# Side-chain replacements in a minibinder against a FAS1-like dehydratase domain

The target is a FAS1-like dehydratase domain-containing protein from Acidimicrobiia.

Target sequence: MGNAEAPVELGAVRDRWVGVEFDWASFDMRVEDMVAWAKACGEQDPRFTDPDHTDFQAHPGFTTHCMSGRVLPDDFPQIGGGFGIDGGKNVQVHAPIRAGDTLHATTTIADVFDKTGRSGTMIFIVQRMEFRNDEGELVSTVDWKMIKKA

Starting binder sequence: VIRYLLLWFIVPPEDAGKTVVDDIKDEGVRESIKAFLELVKKNGAKNPKWHFVKDDDGDLVLLIIVKVDN

Computed backbone of the complex, before any changes:
Amino acid sequence: MGNAEAPVELGAVRDRWVGVEFDWASFDMRVEDMVAWAKACGEQDPRFTDPDHTDFQAHPGFTTHCMSGRVLPDDFPQIGGGFGIDGGKNVQVHAPIRAGDTLHATTTIADVFDKTGRSGTMIFIVQRMEFRNDEGELVSTVDWKMIKKA
Amino acid sequence: VIRYLLLWFIVPPEDAGKTVVDDIKDEGVRESIKAFLELVKKNGAKNPKWHFVKDDDGDLVLLIIVKVDN
């Protein structure tokens, strides 16, 4: 004998949580870390690998390593099974990140939605981190898609 | 605006160096890579790069990365 809980209403979850800011962090942009990341990505462009290059800057993917302290808000509702699938990160680079910068990141729920495909219904939770320098300029946006089976 | 798609995570030792998705034994890793490659395809991106790198703790990290034209 089994009892199924009613599915969580995604409309209500979206209304409560989309746009909610739930984590804040700061990251120092150190030369050695920036170079190491670029080399790990197989990058050969000296703008990312050579600190003496006049346009030296962080590789676009560097901010994906600058992770929030919390993946989701503490009281975020359980939707579907646990986290089963990492859907990857979409990075937008708005301005160069320079060695010595301190980036201030805010973390929000950007979206919650579902899609039905060949593998059934999947639930998507999108975490957004926005990185700003000390001058307040948005330099990077990182959207992380977390996928759960319904 | 310059846009990239990235997937990275720690890979179990049993799957080290594997680049054929169906050969990957860990289900979470395999399904995550499949979902990511579909995202790459839907964005019209081609030839994502695969990198295996050891982190400071000695764990093996897989990084898959591709640049996307807007």
């Amino acid at each position: 004998m089994g009892n199924a809980e009613a599915p969580v209403e995604l409309g209500a979850v979206r209304d409560r949580w989309v746009g909610v800011e739930f984590d804040w962090a700061s990251f120092d942009m150190r030369v050695e870390d920036m170079v190491a990341w670029a080399k790990a990505c197989g990058e050969q462009d000296p703008r990312f690998t050579d600190p003496d290059h006049t346009d030296f800057q962080a590789h676009p993917g560097f901010t994906t390593h600058c992770m929030s302290g919390r993946v989701l808000p503490d009281d975020f509702p359980q939707i579907g099974g646990g986290f089963g699938i990492d859907g990857g990160k979409n990075v937008q680079v708005h301005a160069p990140i320079r060695a010595g910068d301190t980036l201030h990141a805010t973390t929000t729920i950007a979206d919650v939605f579902d899609k039905t495909g060949r593998s059934g219904t999947m639930i998507f939770i999108v975490q957004r981190m926005e990185f700003r320098n000390d001058e307040g300029e948005l330099v990077s946006t990182v959207d992380w898609k977390m996928i759960k089976k319904a | 605006v310059i846009r990239y798609l990235l997937l990275w995570f720690i890979v179990p030792p049993e799957d080290a160096g594997k680049t054929v998705v169906d050969d990957i034994k860990d289900e979470g890793v395999r399904e995550s890579i499949k979902a990511f490659l579909e995202l790459v395809k839907k964005n019209g991106a081609k030839n994502p790069k695969w990198h295996f790198v050891k982190d400071d703790d000695g764990d093996l990290v897989l990084l898959i990365i591709v640049k996307v034209d807007n």

All structures and binding changes described here are a computational model's predictions, not experimental observations.

## Round 1: L5V

Status of L5V: predicted affinity is greatly diminished versus the starting design, which remains the incumbent. Binder L5, in the first strand, rests against target N90, and with valine the binder has no reliable placement on the target. The shorter, β-branched side chain may fail to reach N90, although there is no dependable structure to confirm this.

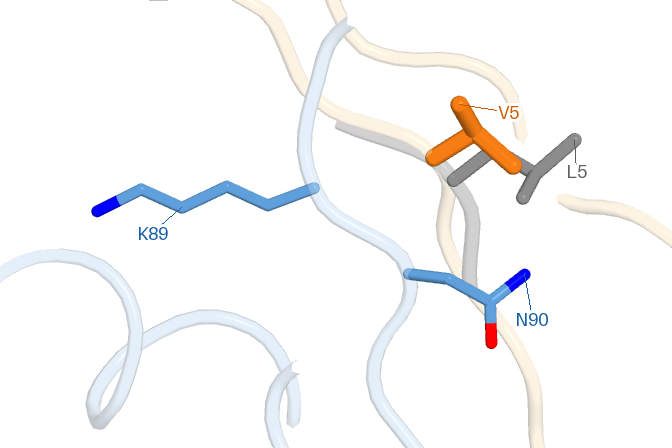
L5V beside target K89 and N90, with the old side chain in gray, the new one in orange and target residues in blue. Each close-up shows one of several predicted models, with close polar atoms joined by dashes; the text follows the consensus of the predictions, so the two can differ.

## Round 2: L6Q

The L6Q variant is predicted to bind the target worse and is set aside. Binder L6 contacts target G61, T64 and V91 while its backbone hydrogen-bonds to that of target K89. The glutamine variant finds no convincing binding mode, perhaps because a polar amide is costly to bury at this site.

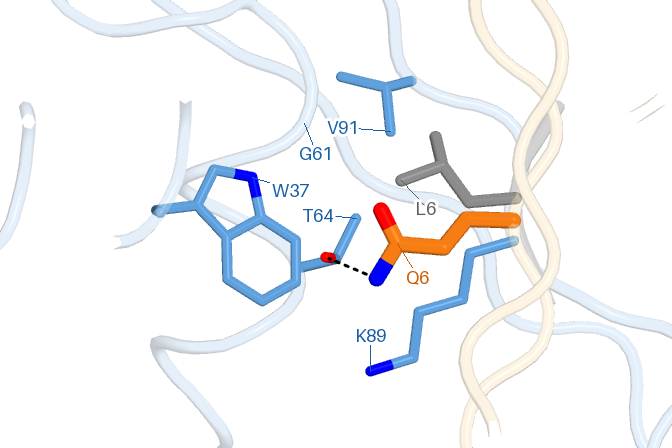
L6Q among target W37, G61, T64, K89 and V91.

## Round 3: E27D

After E27D, the computed affinity is about the same, and the incumbent stays. Binder E27, in the first helix, has no persistent contact with the target, whereas aspartate touches target F83. The charge is conserved, and a carboxylate against an aromatic ring probably offers little.

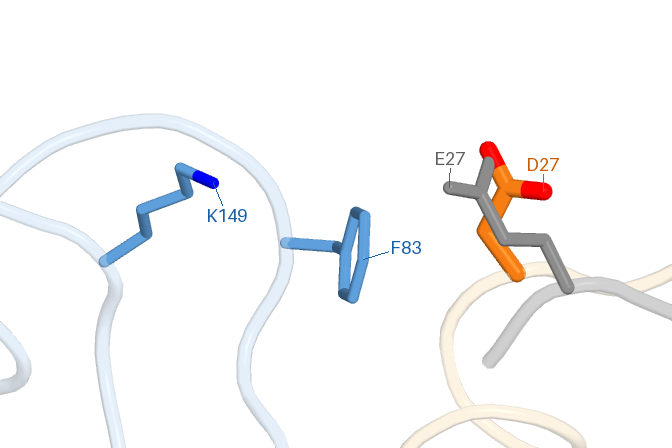
E27D with target F83 and K149.

## Round 4: F36V

F36V, applied to this binder, is expected to yield a far looser complex and is dropped. From the helix, binder F36 lies against target G88; with valine, no trustworthy complex emerges. Glycine leaves the backbone of a strand exposed, and a broad ring plausibly covers that flat surface where valine falls short.

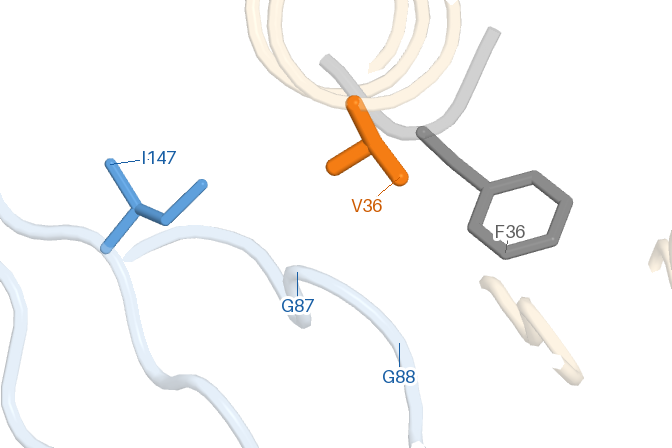
F36V near target G87, G88 and I147.

## Round 5: L39Y

In terms of predicted binding, L39Y leaves the binder on par with the incumbent and is not kept. Binder L39, in the helix, only grazes target G87 and K145. Tyrosine leans on K145 and hydrogen-bonds to target N90, but binder W8 loses contact with target M67, so gain and loss may cancel.

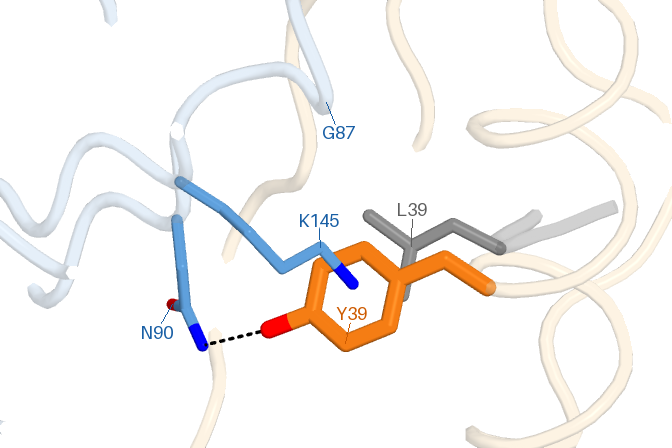
L39Y with target G87, N90 and K145.

## Round 6: W8H

The W8H variant is expected to show binding on par with the incumbent, which stands. In the first strand, binder W8 hydrogen-bonds to target T64 and contacts both T64 and M67. Histidine keeps the T64 interactions and trades M67 for target W37, suggesting that the full bulk of the indole is dispensable.

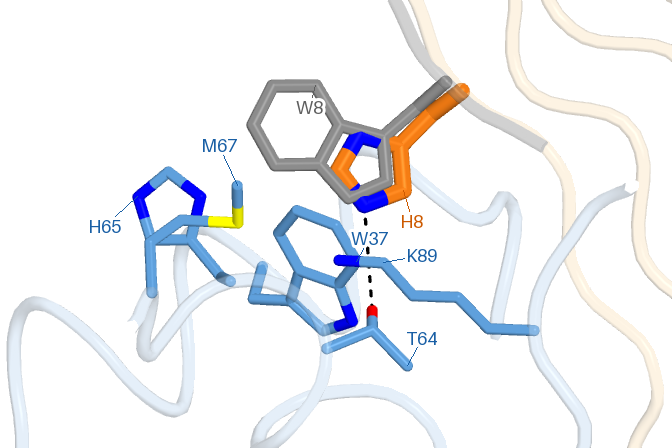
W8H among target W37, T64, H65, M67 and K89.

## Round 7: V53Y

Status of V53Y: predicted affinity is improved, and the variant becomes the incumbent. Binder position 53, in the second strand, meets A40 of a target helix both before and after the replacement. With the partner unchanged, the likely benefit is that a ring covers the small alanine more fully than valine does.

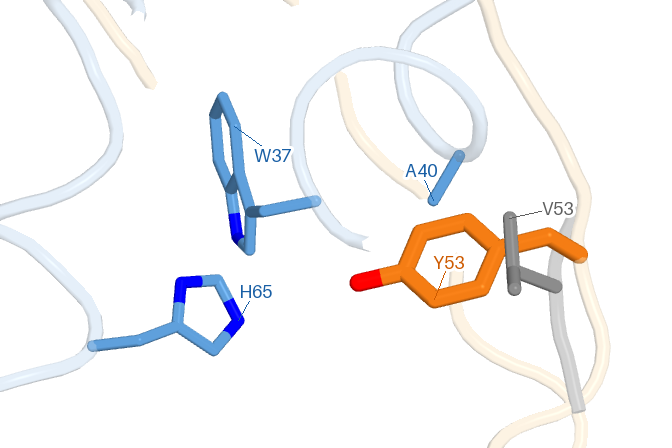
V53Y beside target W37, A40 and H65.

## Round 8: L6V

The L6V variant is predicted to bind the target far better and is carried forward with Y53. Valine keeps the contact with target T64 and the backbone bond to target K89 but gives up target G61 and V91. Elsewhere, binder R3 gains a hydrogen bond to target N90, binder Y4 reaches target H59, and binder W8 bonds to the T64 backbone. A compact, nonpolar residue that favors β structure may let the whole strand seat better.

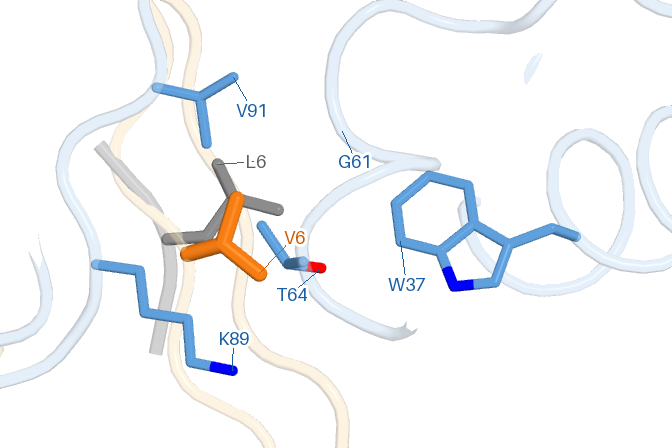
L6V among target W37, G61, T64, K89 and V91.

## Round 9: L7H, E31D and F36S

After L7H, E31D and F36S, the computed affinity is lower, and none is kept. In the incumbent, binder L7 contacts target D86, binder E31 contacts target F83 and I85, and binder F36 covers target G88. The variant docks differently: its H7 and S36 hydrogen-bond to target N90, and its D31 forms a salt bridge with target K115. These polar links apparently do not repay the lost packing, though no single replacement can be blamed.

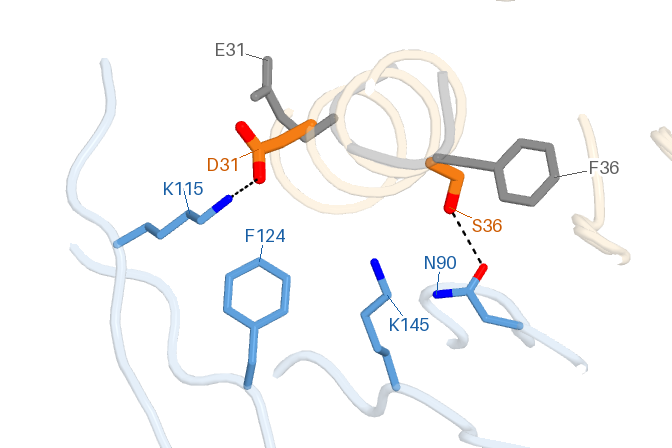
E31D and F36S with target N90, K115, F124 and K145, the old binder laid onto the new pose.

## Round 10: H51M

H51M yields a looser binder in the model, so histidine stays. Binder H51, in the second strand, touches target C41 and hydrogen-bonds to its backbone. Methionine contacts target C41 and G42 but lacks that bond, which seems to be worth more than the added packing.

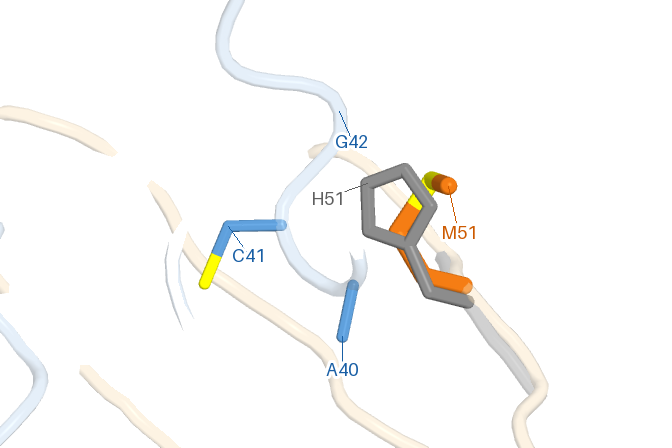
H51M beside target A40, C41 and G42.

## Round 11: F9L

In terms of predicted binding, F9L makes the binder roughly equal to the incumbent, which is unchanged. Binder F9, in the first strand, has no lasting target contact, while leucine settles against target D86. A possible offset is that binder W8 loses its bond to the target T64 backbone and its contact with target M67.

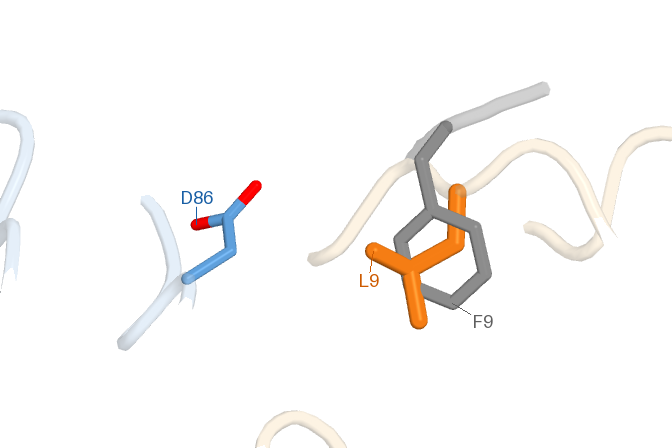
F9L next to target D86.

## Round 12: L63K

The L63K variant is expected to show much weaker binding than the incumbent and is discarded. Binder L63, in the third strand, sits against target W37 and C41. Lysine touches the same residues, while binder R3 loses its hydrogen bond to target N90. The probable penalty is stripping water from a charged group to place it on a hydrophobic patch.

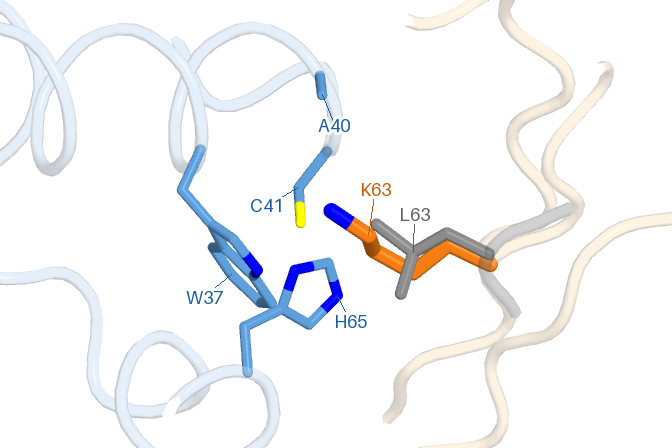
L63K with target W37, A40, C41 and H65.

## Round 13: F9L, L39M and D56K

Status of F9L, L39M and D56K together: predicted affinity is improved, and all three enter the incumbent. Binder L9 again meets target D86, and binder M39 rests on target G88 where leucine only skimmed target G87 and K145. Binder loop position 56 has no regular partner as either residue, and binder W8 loses its bond to the target T64 backbone. F9L alone is neutral, which points to the other replacements or to the combination, without separating them.

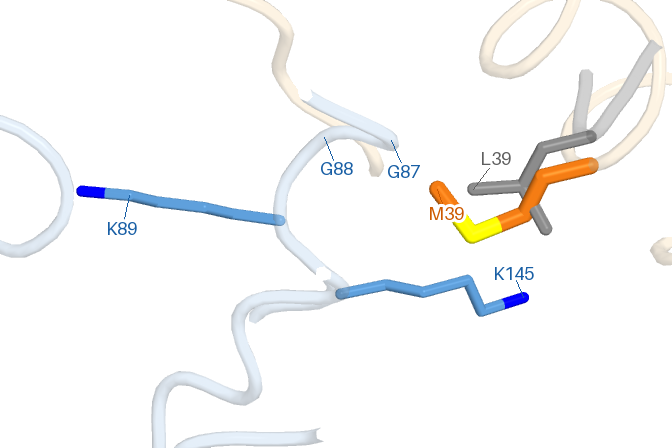
L39M near target G87, G88, K89 and K145.

## Round 14: R3M

The R3M variant is predicted to bind the target far worse, and arginine is retained. In this incumbent, binder R3 in the first strand lies along target Q92; methionine contacts target N90 instead. A side chain with no polar tip may suit these amide neighbors poorly, but the shift in contacts hardly explains so large a loss.

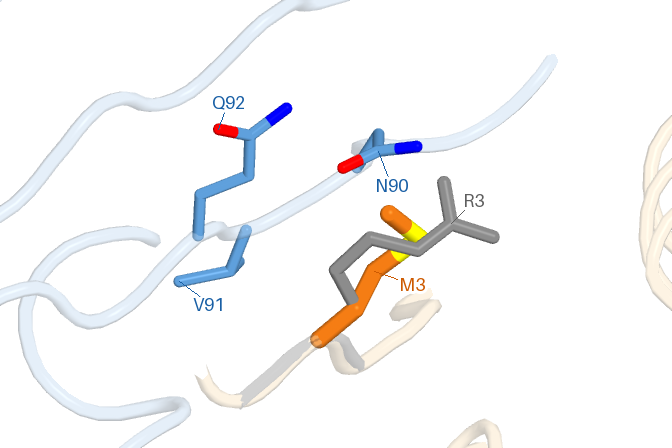
R3M beside target N90, V91 and Q92.

## Round 15: E27D, H51F and I65T

After E27D, H51F and I65T, the modelled affinity is lower, and the incumbent holds. Binder position 27 touches target F83 either way. Binder F51 contacts target C41 and G42 without histidine's hydrogen bond, as methionine does in round 10. In the third strand, binder I65 lies against target W37, whereas threonine merely brushes C41. Either loss could contribute, and this round cannot apportion them.

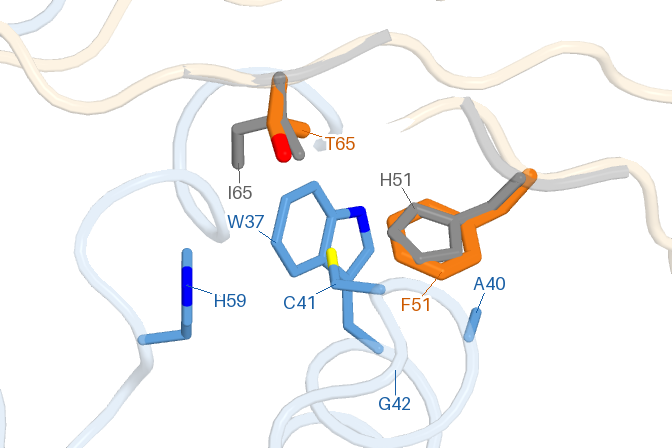
H51F and I65T with target W37, A40, C41, G42 and H59.

## Round 16: L5F

L5F, applied to the incumbent, yields a binder predicted to be looser and is not adopted. Phenylalanine preserves the contact with target N90, but binder M39 no longer rests on target G88. The ring may crowd its neighbors; taken with L5V, this suggests that the position is sensitive to both size and shape.

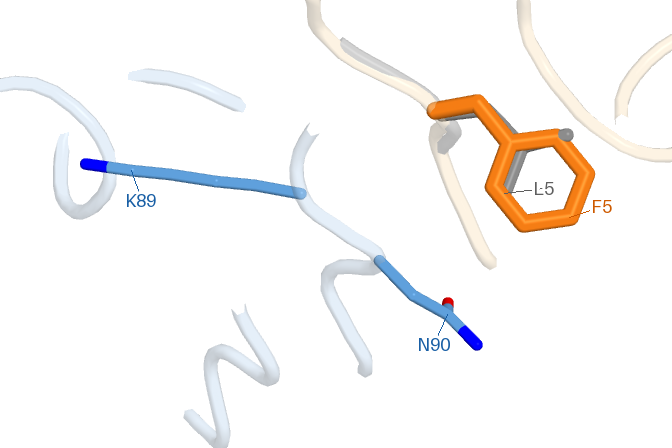
L5F beside target K89 and N90.

## Round 17: W8E

In terms of predicted binding, W8E makes the binder superior to the incumbent, which it replaces. By this stage binder W8 makes only glancing contact with target H65 and D86. Glutamate lies against target W37 and hydrogen-bonds to both W37 and H65, and binder V6 gains contact with W37 too. A carboxylate can accept bonds from the ring NH groups of these residues, a plausible advantage over the tryptophan and histidine compared earlier.

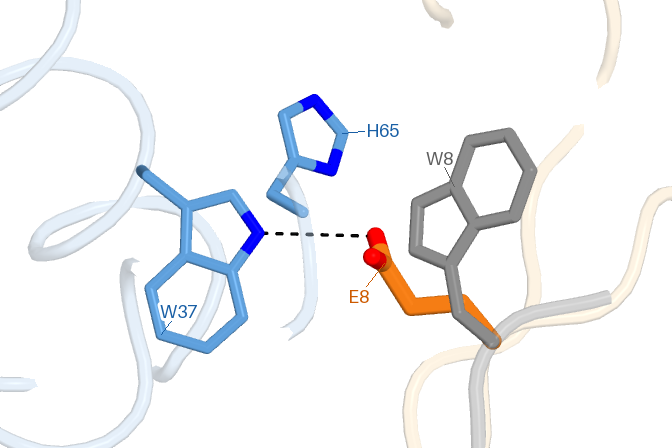
W8E with target W37 and H65.

## Round 18: Y53F

The Y53F variant is expected to bind about as strongly as the incumbent, so tyrosine stays. Either ring contacts target A40, although with phenylalanine binder E8 loses its packing against target W37. The benefit in round 7 therefore seems to come from the ring, with little owed to the hydroxyl.

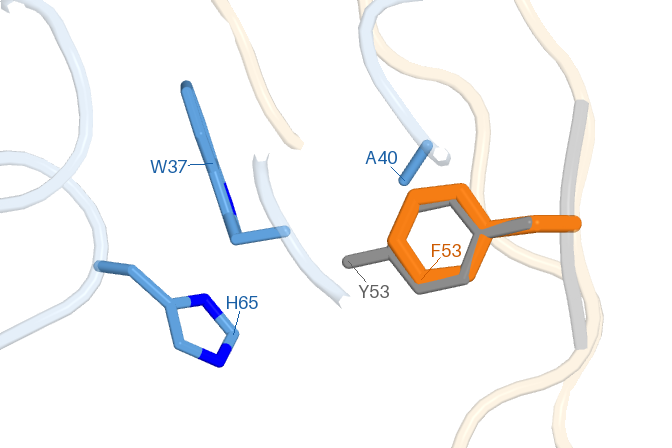
Y53F beside target W37, A40 and H65.

## Round 19: R3Y

Status of R3Y: predicted affinity is essentially retained, and the incumbent keeps arginine. Tyrosine preserves the contact with target Q92 but not the hydrogen bond that binder R3 now makes to target N90. Neither that bond nor the positive charge appears essential. Contact with Q92, which methionine loses, better fits all the residues tried here.

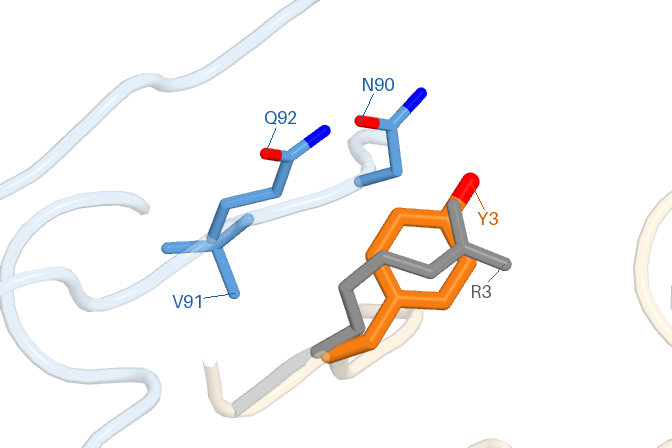
R3Y beside target N90, V91 and Q92.

## The final design and what the target favors

The best design is the incumbent from round 17. It carries L6V, W8E, F9L, L39M, V53Y and D56K, and is predicted to bind far better than the start, through a confidently modelled interface.

Final binder sequence: VIRYLVLELIVPPEDAGKTVVDDIKDEGVRESIKAFLEMVKKNGAKNPKWHFYKDKDGDLVLLIIVKVDN

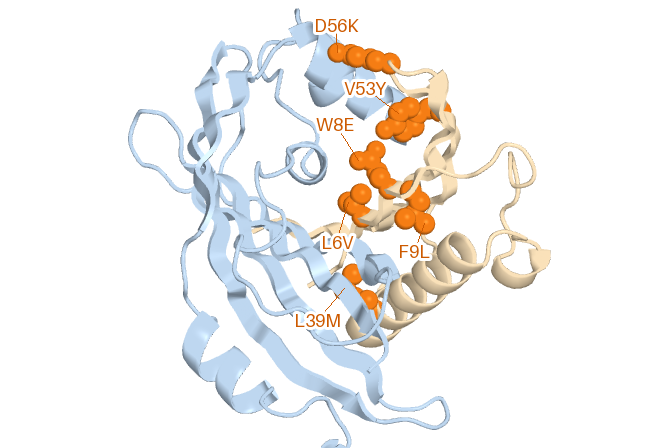
The whole final complex, with the target in pale blue, the binder in pale orange and side chains that differ from the start as orange spheres.

The predictions favor a binder whose first strand pairs with a target strand, through backbone hydrogen bonds from binder I2, Y4 and V6 to target V93, V91 and K89, respectively. Along that binder strand they favor arginine or tyrosine at position 3 against target Q92, leucine at 5 against target N90, a compact valine at 6, and glutamate at 8 to bond with target W37 and H65.

From the binder's helix, the predictions favor large nonpolar side chains over target G87 and G88, with better evidence for F36 than for M39. Around target W37, A40 and C41, they favor an aromatic ring at binder position 53, leucine at 63, probably isoleucine at 65, and histidine at 51 to bond with the C41 backbone. Binder K56 forms a salt bridge with target D33 in the final model, but its contribution is never isolated.

The replacements to avoid, by these predictions, are those that put a charge at binder position 63, a polar amide at 6 or methionine at 3, that shrink or enlarge L5, that shrink F36, or that remove the hydrogen bond made by H51.